# Covering a Small Helical Target with a Nanobody

## The surface to be covered

The surface at stake combines a greasy patch, a few aromatic rings and a cluster of acidic side chains, spread over helices and the loops between them. It belongs to a bacterial DUF3791 domain-containing protein, and the binder laid over it is a nanobody, a single antibody domain that touches its target mostly through loops called CDRs. A computed interface score, not a laboratory measurement, stands behind every effect on binding described here, and the structures are modelled too.

Target sequence: MDKKILEFITFTIGSIANSVHKSPSEIYKILKQTNIIDGYLVPAYDVLHTFSRQYLVNDIIEFLEEKGVKLC

Starting nanobody: QVQLVESGGGLVQAGGSLRLSCVVSGSISSNNIMGWYRQAPGKQRELVAAIIRRGTIVYVDSVKGRFTISKDNAKKTVYLQMNSLKPEDTADYFCNLLELGPRPLTVWGQGTQVTVSS

Predicted complex (target, then binder):
Amino acid sequence: MDKKILEFITFTIGSIANSVHKSPSEIYKILKQTNIIDGYLVPAYDVLHTFSRQYLVNDIIEFLEEKGVKLC
Amino acid sequence: QVQLVESGGGLVQAGGSLRLSCVVSGSISSNNIMGWYRQAPGKQRELVAAIIRRGTIVYVDSVKGRFTISKDNAKKTVYLQMNSLKPEDTADYFCNLLELGPRPLTVWGQGTQVTVSS
């Protein structure tokens, strides 16, 4: 995996964890199980890394809700 | 199989306009990202514009205010309206489709050349 993409994934997990007051480990498991890491963050890196932190977090929270998962 | 066919490239004077089209053939899921990239000679391919989930649109800073991306879902077509063209916009322009899902699929078109003369 590209180092920049790995850094982006780590940044994204931490940003969500802070926003919803859950551990990074719990966020990682949720994003992995819902295929957001492998099916969204990795393949769409070119687009997604241009987002602000807050916009990225909100986009992923909404994507999770579309998949039936609520973080809050 | 999914294929992307670009059209609308050509030679245009600086300050002019072009409209690129990208037609998607084959079956695609509704959960996708479509966009335009460009590659100038000797440079890496770079994102120009994309339409992502829920219709959010992204532009690279150098084209904001000059380029407009849109799509027509019924025609399975993505457009790039390029106005106020500059010589630095000269490149091969590629349509890109990313299908999201358990096995994401990335598809590229063959490209259409845009040449902006001074």
């Amino acid at each position: 995996m590209d180092k920049k993409i790995l850094e982006f994934i780590t940044f994204t997990i931490g940003s969500i964890a802070n926003s919803v007051h859950k551990s990074p480990s719990e966020i990682y498991k949720i994003l992995k199980q819902t295929n957001i890491i492998d099916g969204y963050l990795v393949p769409a890196y070119d687009v997604l890394h241009t987002f602000s932190r807050q916009y990225l977090v909100n986009d992923i929270i909404e994507f999770l809700e579309e998949k039936g998962v609520k973080l809050c | 199989q999914v294929q992307l066919v670009e059209s609308g490239g050509g030679l245009v004077q600086a300050g002019g306009s072009l409209r690129l089209s990208c037609v998607v053939s084959g079956s695609i899921s509704s959960n996708n990202i479509m966009g335009w990239y460009r590659q100038a000679p000797g440079k890496q391919r770079e994102l120009v514009a994309a339409i992502i989930r829920r219709g959010t649109i992204v532009y690279v800073d150098s084209v904001k205010g000059r380029f407009t991306i849109s799509k027509d879902n019924a025609k399975k077509t993505v457009y790039l309206q390029m106005n106020s063209l500059k010589p630095e916009d000269t490149a091969d322009y590629f349509c890109n489709l990313l299908e999201l899902g358990p096995r994401p699929l990335t598809v590229w078109g063959q490209g259409t050349q845009v040449t902006v003369s001074s």

Residues are numbered in order along each chain, not by an antibody scheme.

On the target, Pro43, Ala44, Val47 and Phe51 offer greasy contacts, Tyr40, Tyr55 and Phe63 offer rings, and Asp46, Asp59, Glu62 and Glu66 carry negative charge. In the starting model, the binder's CDR2 reaches the acids with Arg53 and Arg54, while Ile52 and Val58 pack on Phe51. From CDR3, Leu98 sits on Pro43 and Ala44, and Leu100 on Tyr40. The framework residues Tyr37 and Leu47 touch Asp46 and Val47. Each variant below changes the running best, the best design so far.

## The acidic helix and Tyr55

What happens with lysine in place of Arg54 in CDR2? By the score, almost nothing: the variant is level with the starting design, which remains the running best. Arg54 forms salt bridges with the target's Glu62 and Glu66, and Lys54 forms the same two. The likely reason is that both side chains bring a positive charge to the same acids.

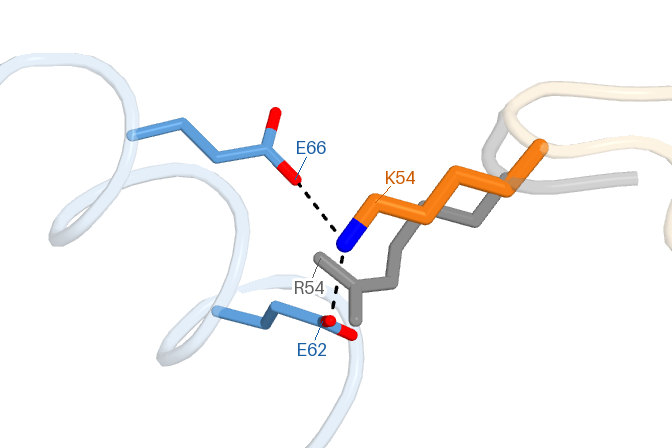
Close-up of lysine in place of Arg54 near the target's Glu62 and Glu66, with the old side chain gray, the new one orange and the target's residues blue. Only one of the repeated predictions is pictured each time, with dashes for its possible hydrogen bonds; the text counts only contacts that most of the models share.

What if lysine takes the place of Thr56 in CDR2 while aspartate takes the place of Pro102 in CDR3? This variant is superior by the score and becomes the running best, so both mutations are carried forward. Thr56 had packed on the target's Tyr55 and hydrogen-bonded to it; Lys56 instead forms salt bridges with Asp59 and Glu62. Pro102 had only grazed Asn35, to which Asp102 now hydrogen-bonds. Tyr37 loses its hydrogen bond to Asp46. Added charge pairing may help, but the two mutations are not separated.

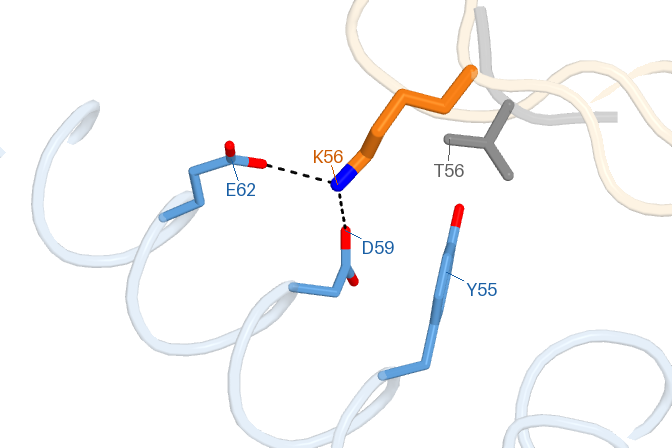
Close-up of lysine in place of Thr56, with the target's Tyr55, Asp59 and Glu62.

## The Pro43 loop and the Tyr40 region

Can arginine in place of Leu98 make use of nearby Asp46? The variant is expected to be a weaker binder, and the running best stands. Leu98, in CDR3, packs on the target's Pro43 and Ala44. Arg98 gives that up for a salt bridge with Asp46 and a hydrogen bond to the backbone of Pro43. Around it, Tyr37 regains its hydrogen bond to Asp46, but Arg53 loses one to Tyr40 and Pro104 no longer packs on Pro43. A plausible reading is that the greasy contact is worth more here than the new charge pair.

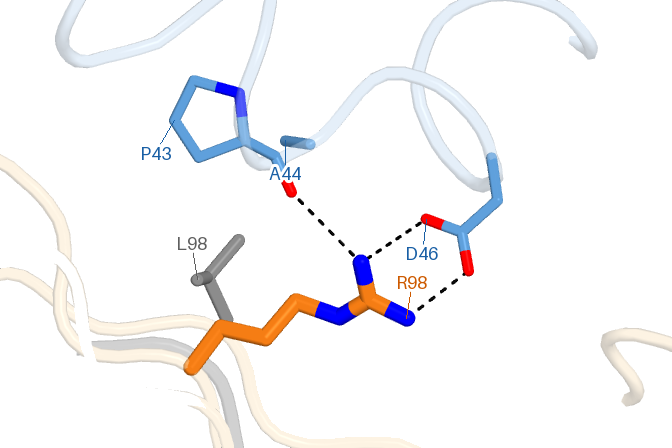
Close-up of arginine in place of Leu98, with the target's Pro43, Ala44 and Asp46.

How does the interface take three aromatic mutations at once: tryptophan in place of Ile33, tyrosine in place of Arg53 and tyrosine in place of Leu98? The variant is far inferior by the score, and none is kept. Before the change, Ile33 in CDR1 makes only passing contact with the target, Arg53 engages Tyr40, Phe63 and three acids, and Leu98 covers Pro43 and Ala44. The model cannot place the new side chains reliably, so the contacts cannot say which mutation does the harm.

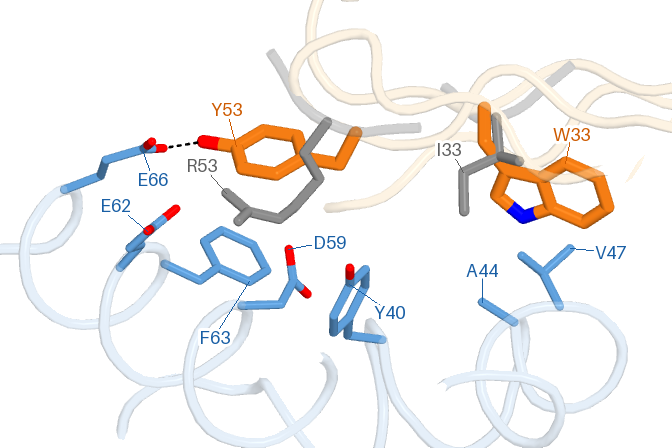
Close-up of tyrosine in place of Arg53 and tryptophan in place of Ile33, with the target's Tyr40, Ala44, Val47, Asp59, Glu62, Phe63 and Glu66.

Could isoleucine in place of Arg53 serve as well as the arginine? The prediction is a weaker binder, and Arg53 stays. Arg53 packs on the target's Tyr40 and Phe63, hydrogen-bonds to Tyr40 and to the backbone of Asp59, and forms salt bridges with Asp59, Glu62 and Glu66. Ile53 keeps only the packing on Phe63. Neighboring Arg54 partly fills in, reaching Tyr40, Asp59 and Phe63, but it lets go of Glu62. Isoleucine has no charge to offer the acids, which probably explains the loss.

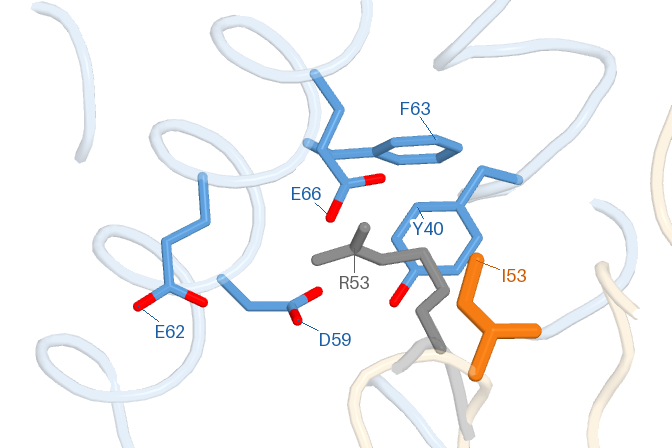
Close-up of isoleucine in place of Arg53, with the target's Tyr40, Asp59, Glu62, Phe63 and Glu66.

What do two tyrosines bring, one in place of Ile33 and one in place of Lys56? Together they make the variant far inferior by the score, and neither is kept. Tyr33 gains contacts, packing on the target's Tyr40, Ala44 and Leu48 and hydrogen-bonding to Tyr40. Tyr56 packs on Tyr55 but drops the salt bridges of Lys56 with Asp59 and Glu62. Ile52 gains packing on Val47, while Arg53 loses its hydrogen bond to Tyr40. The missing positive charge may contribute, though position 33 could be equally to blame.

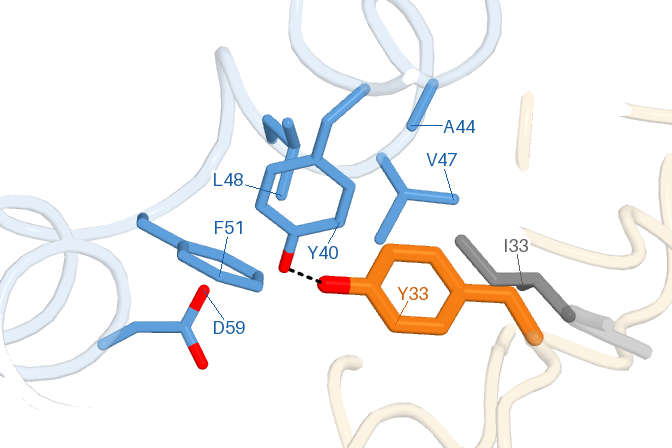
Close-up of tyrosine in place of Ile33, with the target's Tyr40, Ala44, Val47, Leu48, Phe51 and Asp59.

## From Glu62 across to Phe51

Does lysine in place of Arg54 behave differently now that Lys56 and Asp102 are present? No: the score puts it level with the running best, which stays unchanged. Lys54 keeps the salt bridges with the target's Glu62 and Glu66, though not the arginine's packing on them. Elsewhere, Tyr37 hydrogen-bonds to Asp46, Ile52 packs on Val47 and Lys56 packs on Phe51. Again, the preserved positive charge is the simplest explanation.

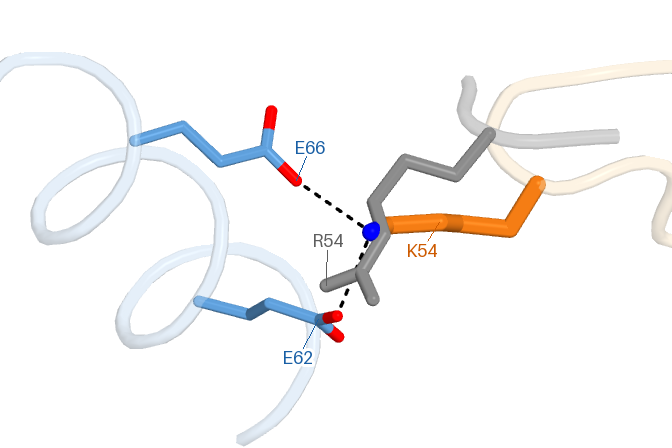
Close-up of lysine in place of Arg54, tried on the newer background, with the target's Glu62 and Glu66.

How much do two greasy side chains matter if alanine stands in place of both Val58 and Leu98? The variant is expected to be a much weaker binder, and both originals stay. Ala58 still packs on the target's Phe51, but Ala98 has no steady contact where Leu98 had covered Pro43 and Ala44. Arg53 also loses its hydrogen bond to Tyr40. The bare spot under position 98 is the clearest change, although the pair was tested only together.

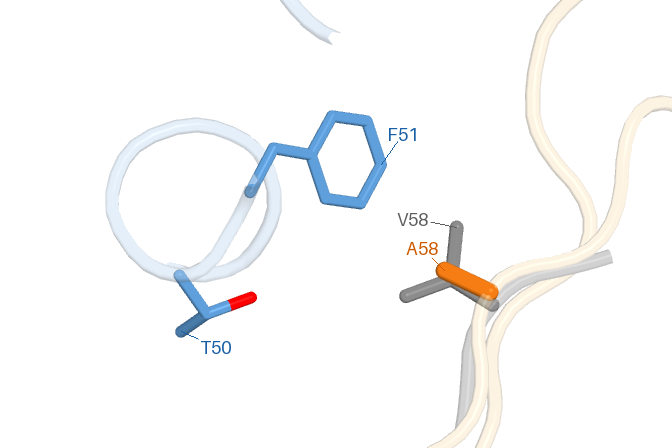
Close-up of alanine in place of Val58, with the target's Thr50 and Phe51.

What does glutamate do in place of Leu100 in CDR3? It leaves the variant far inferior by the score, so Leu100 remains. The leucine packs on the target's Tyr40; Glu100 packs on Phe63 instead. A negative charge probably suits this spot poorly, with aromatic rings beside it and acids elsewhere on the surface.

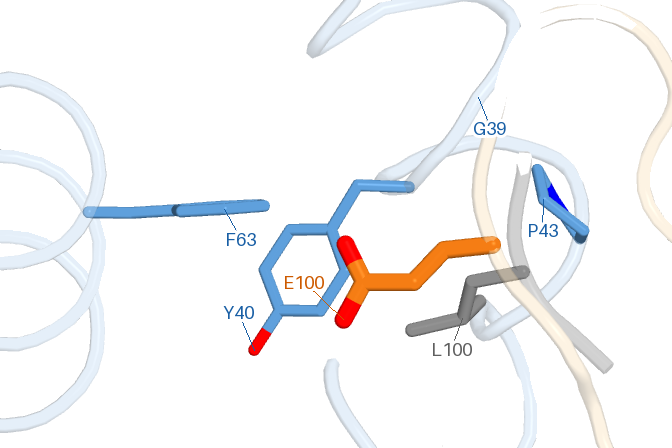
Close-up of glutamate in place of Leu100, with the target's Gly39, Tyr40, Pro43 and Phe63.

Can CDR2 gain from bulk, with phenylalanine in place of Ile52 and arginine in place of both Lys56 and Val58? The score shows no real difference, and the running best is kept. Phe52 spreads over six target residues, including Val47, Phe51 and Tyr55. Arg56 packs on Phe51 and Tyr55 without the lysine's salt bridges, and Arg58 adds hydrogen bonds to Thr50. Pro104 stops packing on Pro43. Gains and losses may cancel, but the contacts alone do not settle it.

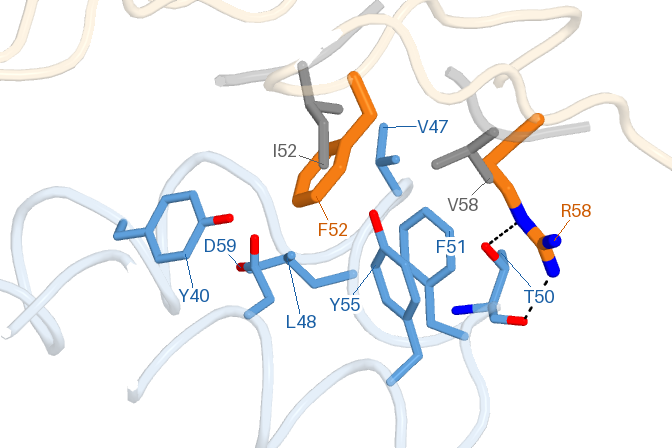
Close-up of phenylalanine in place of Ile52 and arginine in place of Val58, with the target's Tyr40, Val47, Leu48, Thr50, Phe51, Tyr55 and Asp59.

## CDR3 over Tyr40, CDR2 over Tyr55

What follows from valine in place of Ile28, isoleucine in place of Leu100 and arginine in place of Leu105? The variant is superior by the score and becomes the running best, with all three mutations carried forward. Ile100 packs on the target's Phe63 as well as Tyr40, and Gly101 gains a backbone-to-backbone hydrogen bond with Gly39. Positions 28 and 105 have no steady target contact before or after. The visible gains therefore lie around position 100, but the test does not isolate its share.

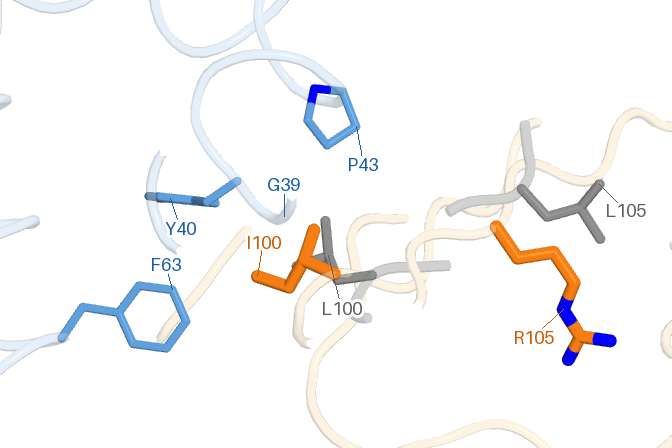
Close-up of isoleucine in place of Leu100 and arginine in place of Leu105, with the target's Gly39, Tyr40, Pro43 and Phe63.

Is there room for a larger greasy side chain, isoleucine in place of Val58? The variant neither gains nor loses appreciably by the score, and Val58 stays. Both side chains pack on the target's Phe51, so the extra carbon seems to add little.

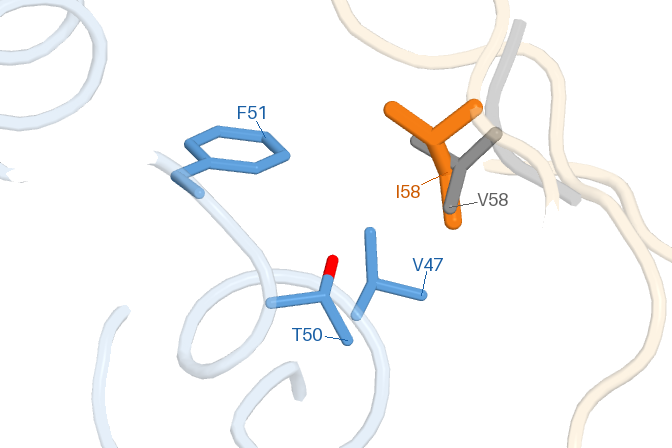
Close-up of isoleucine in place of Val58, with the target's Val47, Thr50 and Phe51.

Would leucine in place of Lys56 suit the nearby rings better? It is predicted to be a much weaker binder, and the lysine is retained. In the current model Lys56 packs on the target's Phe51 and Tyr55; Leu56 keeps only Phe51. Leucine also removes a positive charge from an acidic neighborhood, a likely part of the cost.

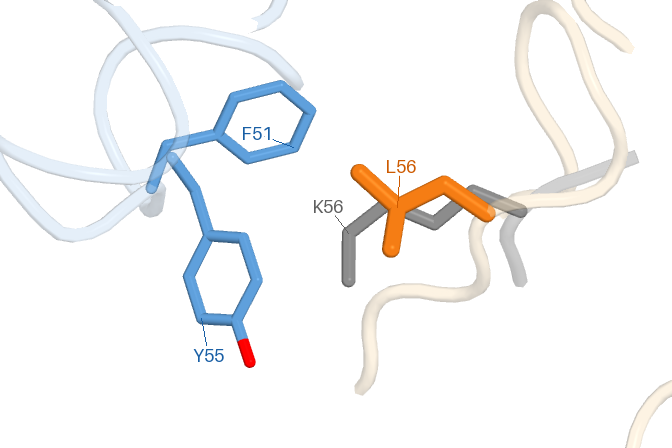
Close-up of leucine in place of Lys56, with the target's Phe51 and Tyr55.

## CDR2 between Phe51 and Phe63, CDR3 at its flank

What if leucine replaces Ile52 and histidine replaces Arg53? By the score the variant matches the running best, which stays in place. Leu52 packs on the target's Val47 as well as Phe51. His53 keeps the packing on Tyr40 and Phe63 but gives up the salt bridges with Asp59 and Glu66 and the hydrogen bond to the backbone of Asp59. That much lost charge pairing might be expected to hurt, and the contacts do not fully explain why it doesn't.

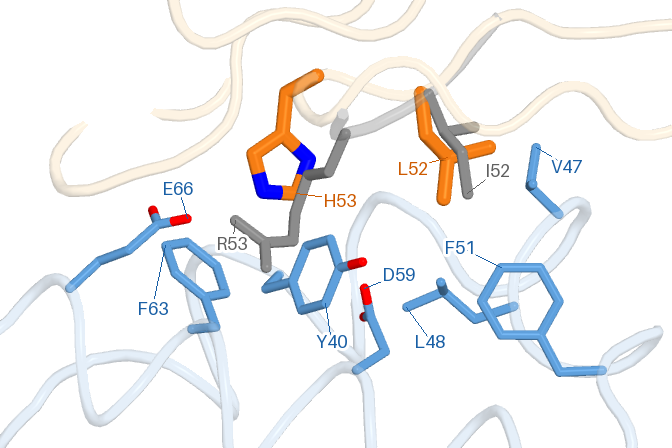
Close-up of histidine in place of Arg53 and leucine in place of Ile52, with the target's Tyr40, Val47, Leu48, Phe51, Asp59, Phe63 and Glu66.

Can histidine in place of Leu98 combine packing with a polar contact? The variant is far inferior by the score, and Leu98 stays. On paper nothing is lost: His98 still packs on the target's Pro43 and Ala44 and adds a hydrogen bond to the backbone of Pro43. The contacts leave the drop unexplained, though a polar ring may simply be a poor match for a greasy spot.

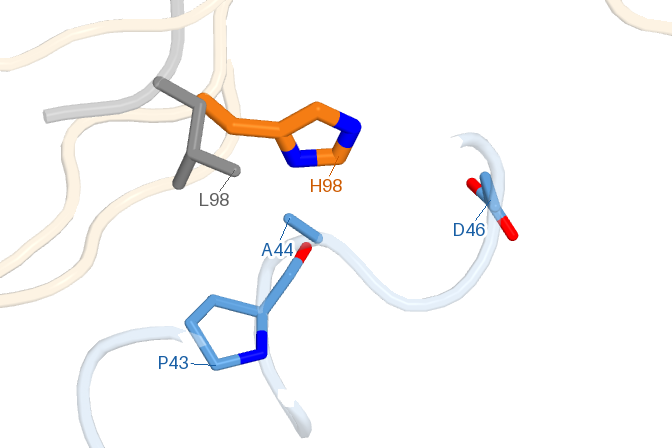
Close-up of histidine in place of Leu98, with the target's Pro43, Ala44 and Asp46.

How does CDR2 fare with methionine in place of Ala50 and leucine in place of both Ile52 and Arg54? The variant is expected to bind much more weakly, and all three mutations are dropped. Met50 and Leu52 keep the earlier packing on the target's Val47 and Phe51. Leu54 packs on Asp59 and Glu62 but cannot form the salt bridges with Glu62 and Glu66, and Gly101 loses its hydrogen bond with Gly39. The lost charge is a reasonable suspect, not a proven one, since three mutations came together.

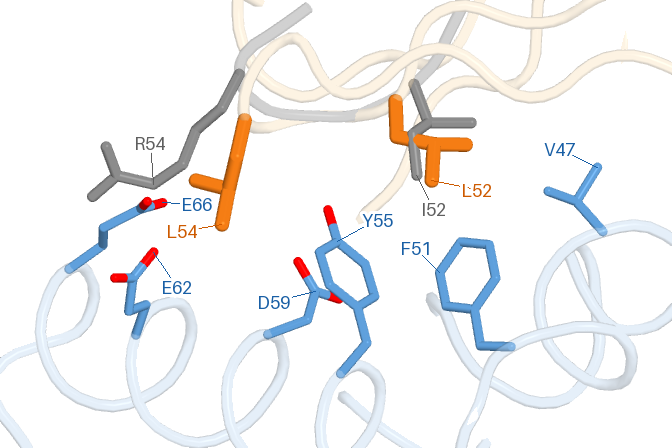
Close-up of leucine in place of Arg54 and of Ile52, with the target's Val47, Phe51, Tyr55, Asp59, Glu62 and Glu66.

What remains if alanine takes the place of Ile52? A far superior variant by the score, which becomes the running best with Ala52 carried forward. The new side chain only brushes the target's Val47 and Phe51, where Ile52 had packed on Phe51. Meanwhile Val58 adds packing on Thr50, and Asp102 forms a salt bridge with Lys67. Perhaps a small residue lets its neighbors settle better, but the contacts show only that those gains accompany it.

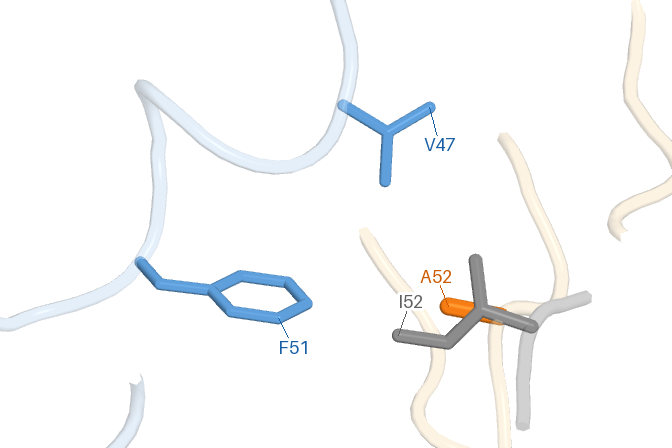
Close-up of alanine in place of Ile52, with the target's Val47 and Phe51.

What changes with serine in place of Arg53 and lysine in place of Gly101? The variant is inferior by the score, and neither mutation is kept. Ser53 has no steady contact, where Arg53 had packed on the target's Tyr40 and Phe63 and paired with Asp59 and Glu66. Lys101 loses the backbone hydrogen bonds of Gly101 to Asn35 and Gly39. Arg54 swaps Glu62 for Asp59, and Asp102 loses Lys67. Serine is too short and uncharged to replace arginine's contacts, though position 101 may share the blame.

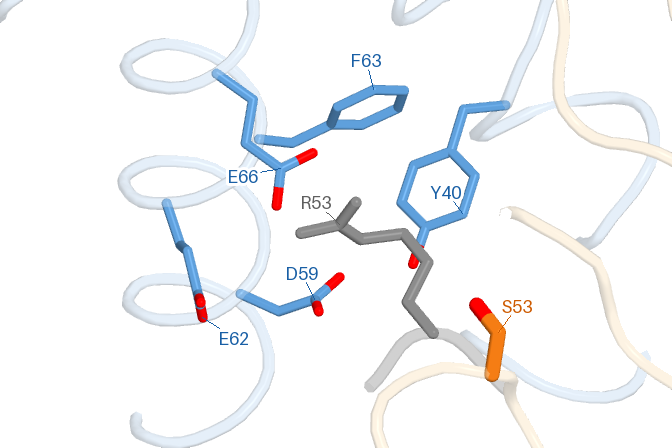
Close-up of serine in place of Arg53, with the target's Tyr40, Asp59, Glu62, Phe63 and Glu66.

## What this target wants from a binder

The best design overall is the one carrying Val28, Ala52, Lys56, Ile100, Asp102 and Arg105, and it is far superior to the starting design by the score.

Final nanobody: QVQLVESGGGLVQAGGSLRLSCVVSGSVSSNNIMGWYRQAPGKQRELVAAIARRGKIVYVDSVKGRFTISKDNAKKTVYLQMNSLKPEDTADYFCNLLEIGDRPRTVWGQGTQVTVSS

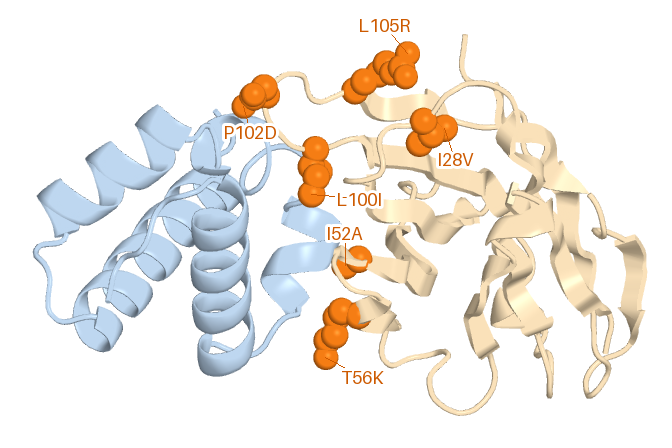
The whole final complex, target pale blue and binder pale orange, with the side chains that differ from the start as orange spheres.

The predictions favor positive charge facing the target's acids. At position 54, arginine and lysine are interchangeable, while leucine fails in company. At position 56, lysine is favored; leucine alone costs a great deal, and arginine is tolerated within a group. Position 53 favors arginine: isoleucine is worse, serine is worse alongside another change, and histidine holds level beside Leu52.

Greasy contacts matter just as much. Position 98 favors leucine over Pro43 and Ala44; arginine and histidine each do worse alone, and tyrosine and alanine appear only in failing groups. Position 100 favors a greasy side chain near Tyr40 and Phe63, and glutamate is to be avoided. Isoleucine there belongs to an improved group, so its own merit is unproven. Position 58 accepts valine or isoleucine equally.

More contact is not always better. Alanine at position 52 is strongly favored over isoleucine, and bulkier choices there never bring an improvement in the groups tested. Large aromatics at position 33 appear only in failing combinations, so they are a risk rather than a proven fault. Asp102 and Gly101 make useful-looking polar contacts with Asn35, Gly39 and Lys67, but no variant isolates their value.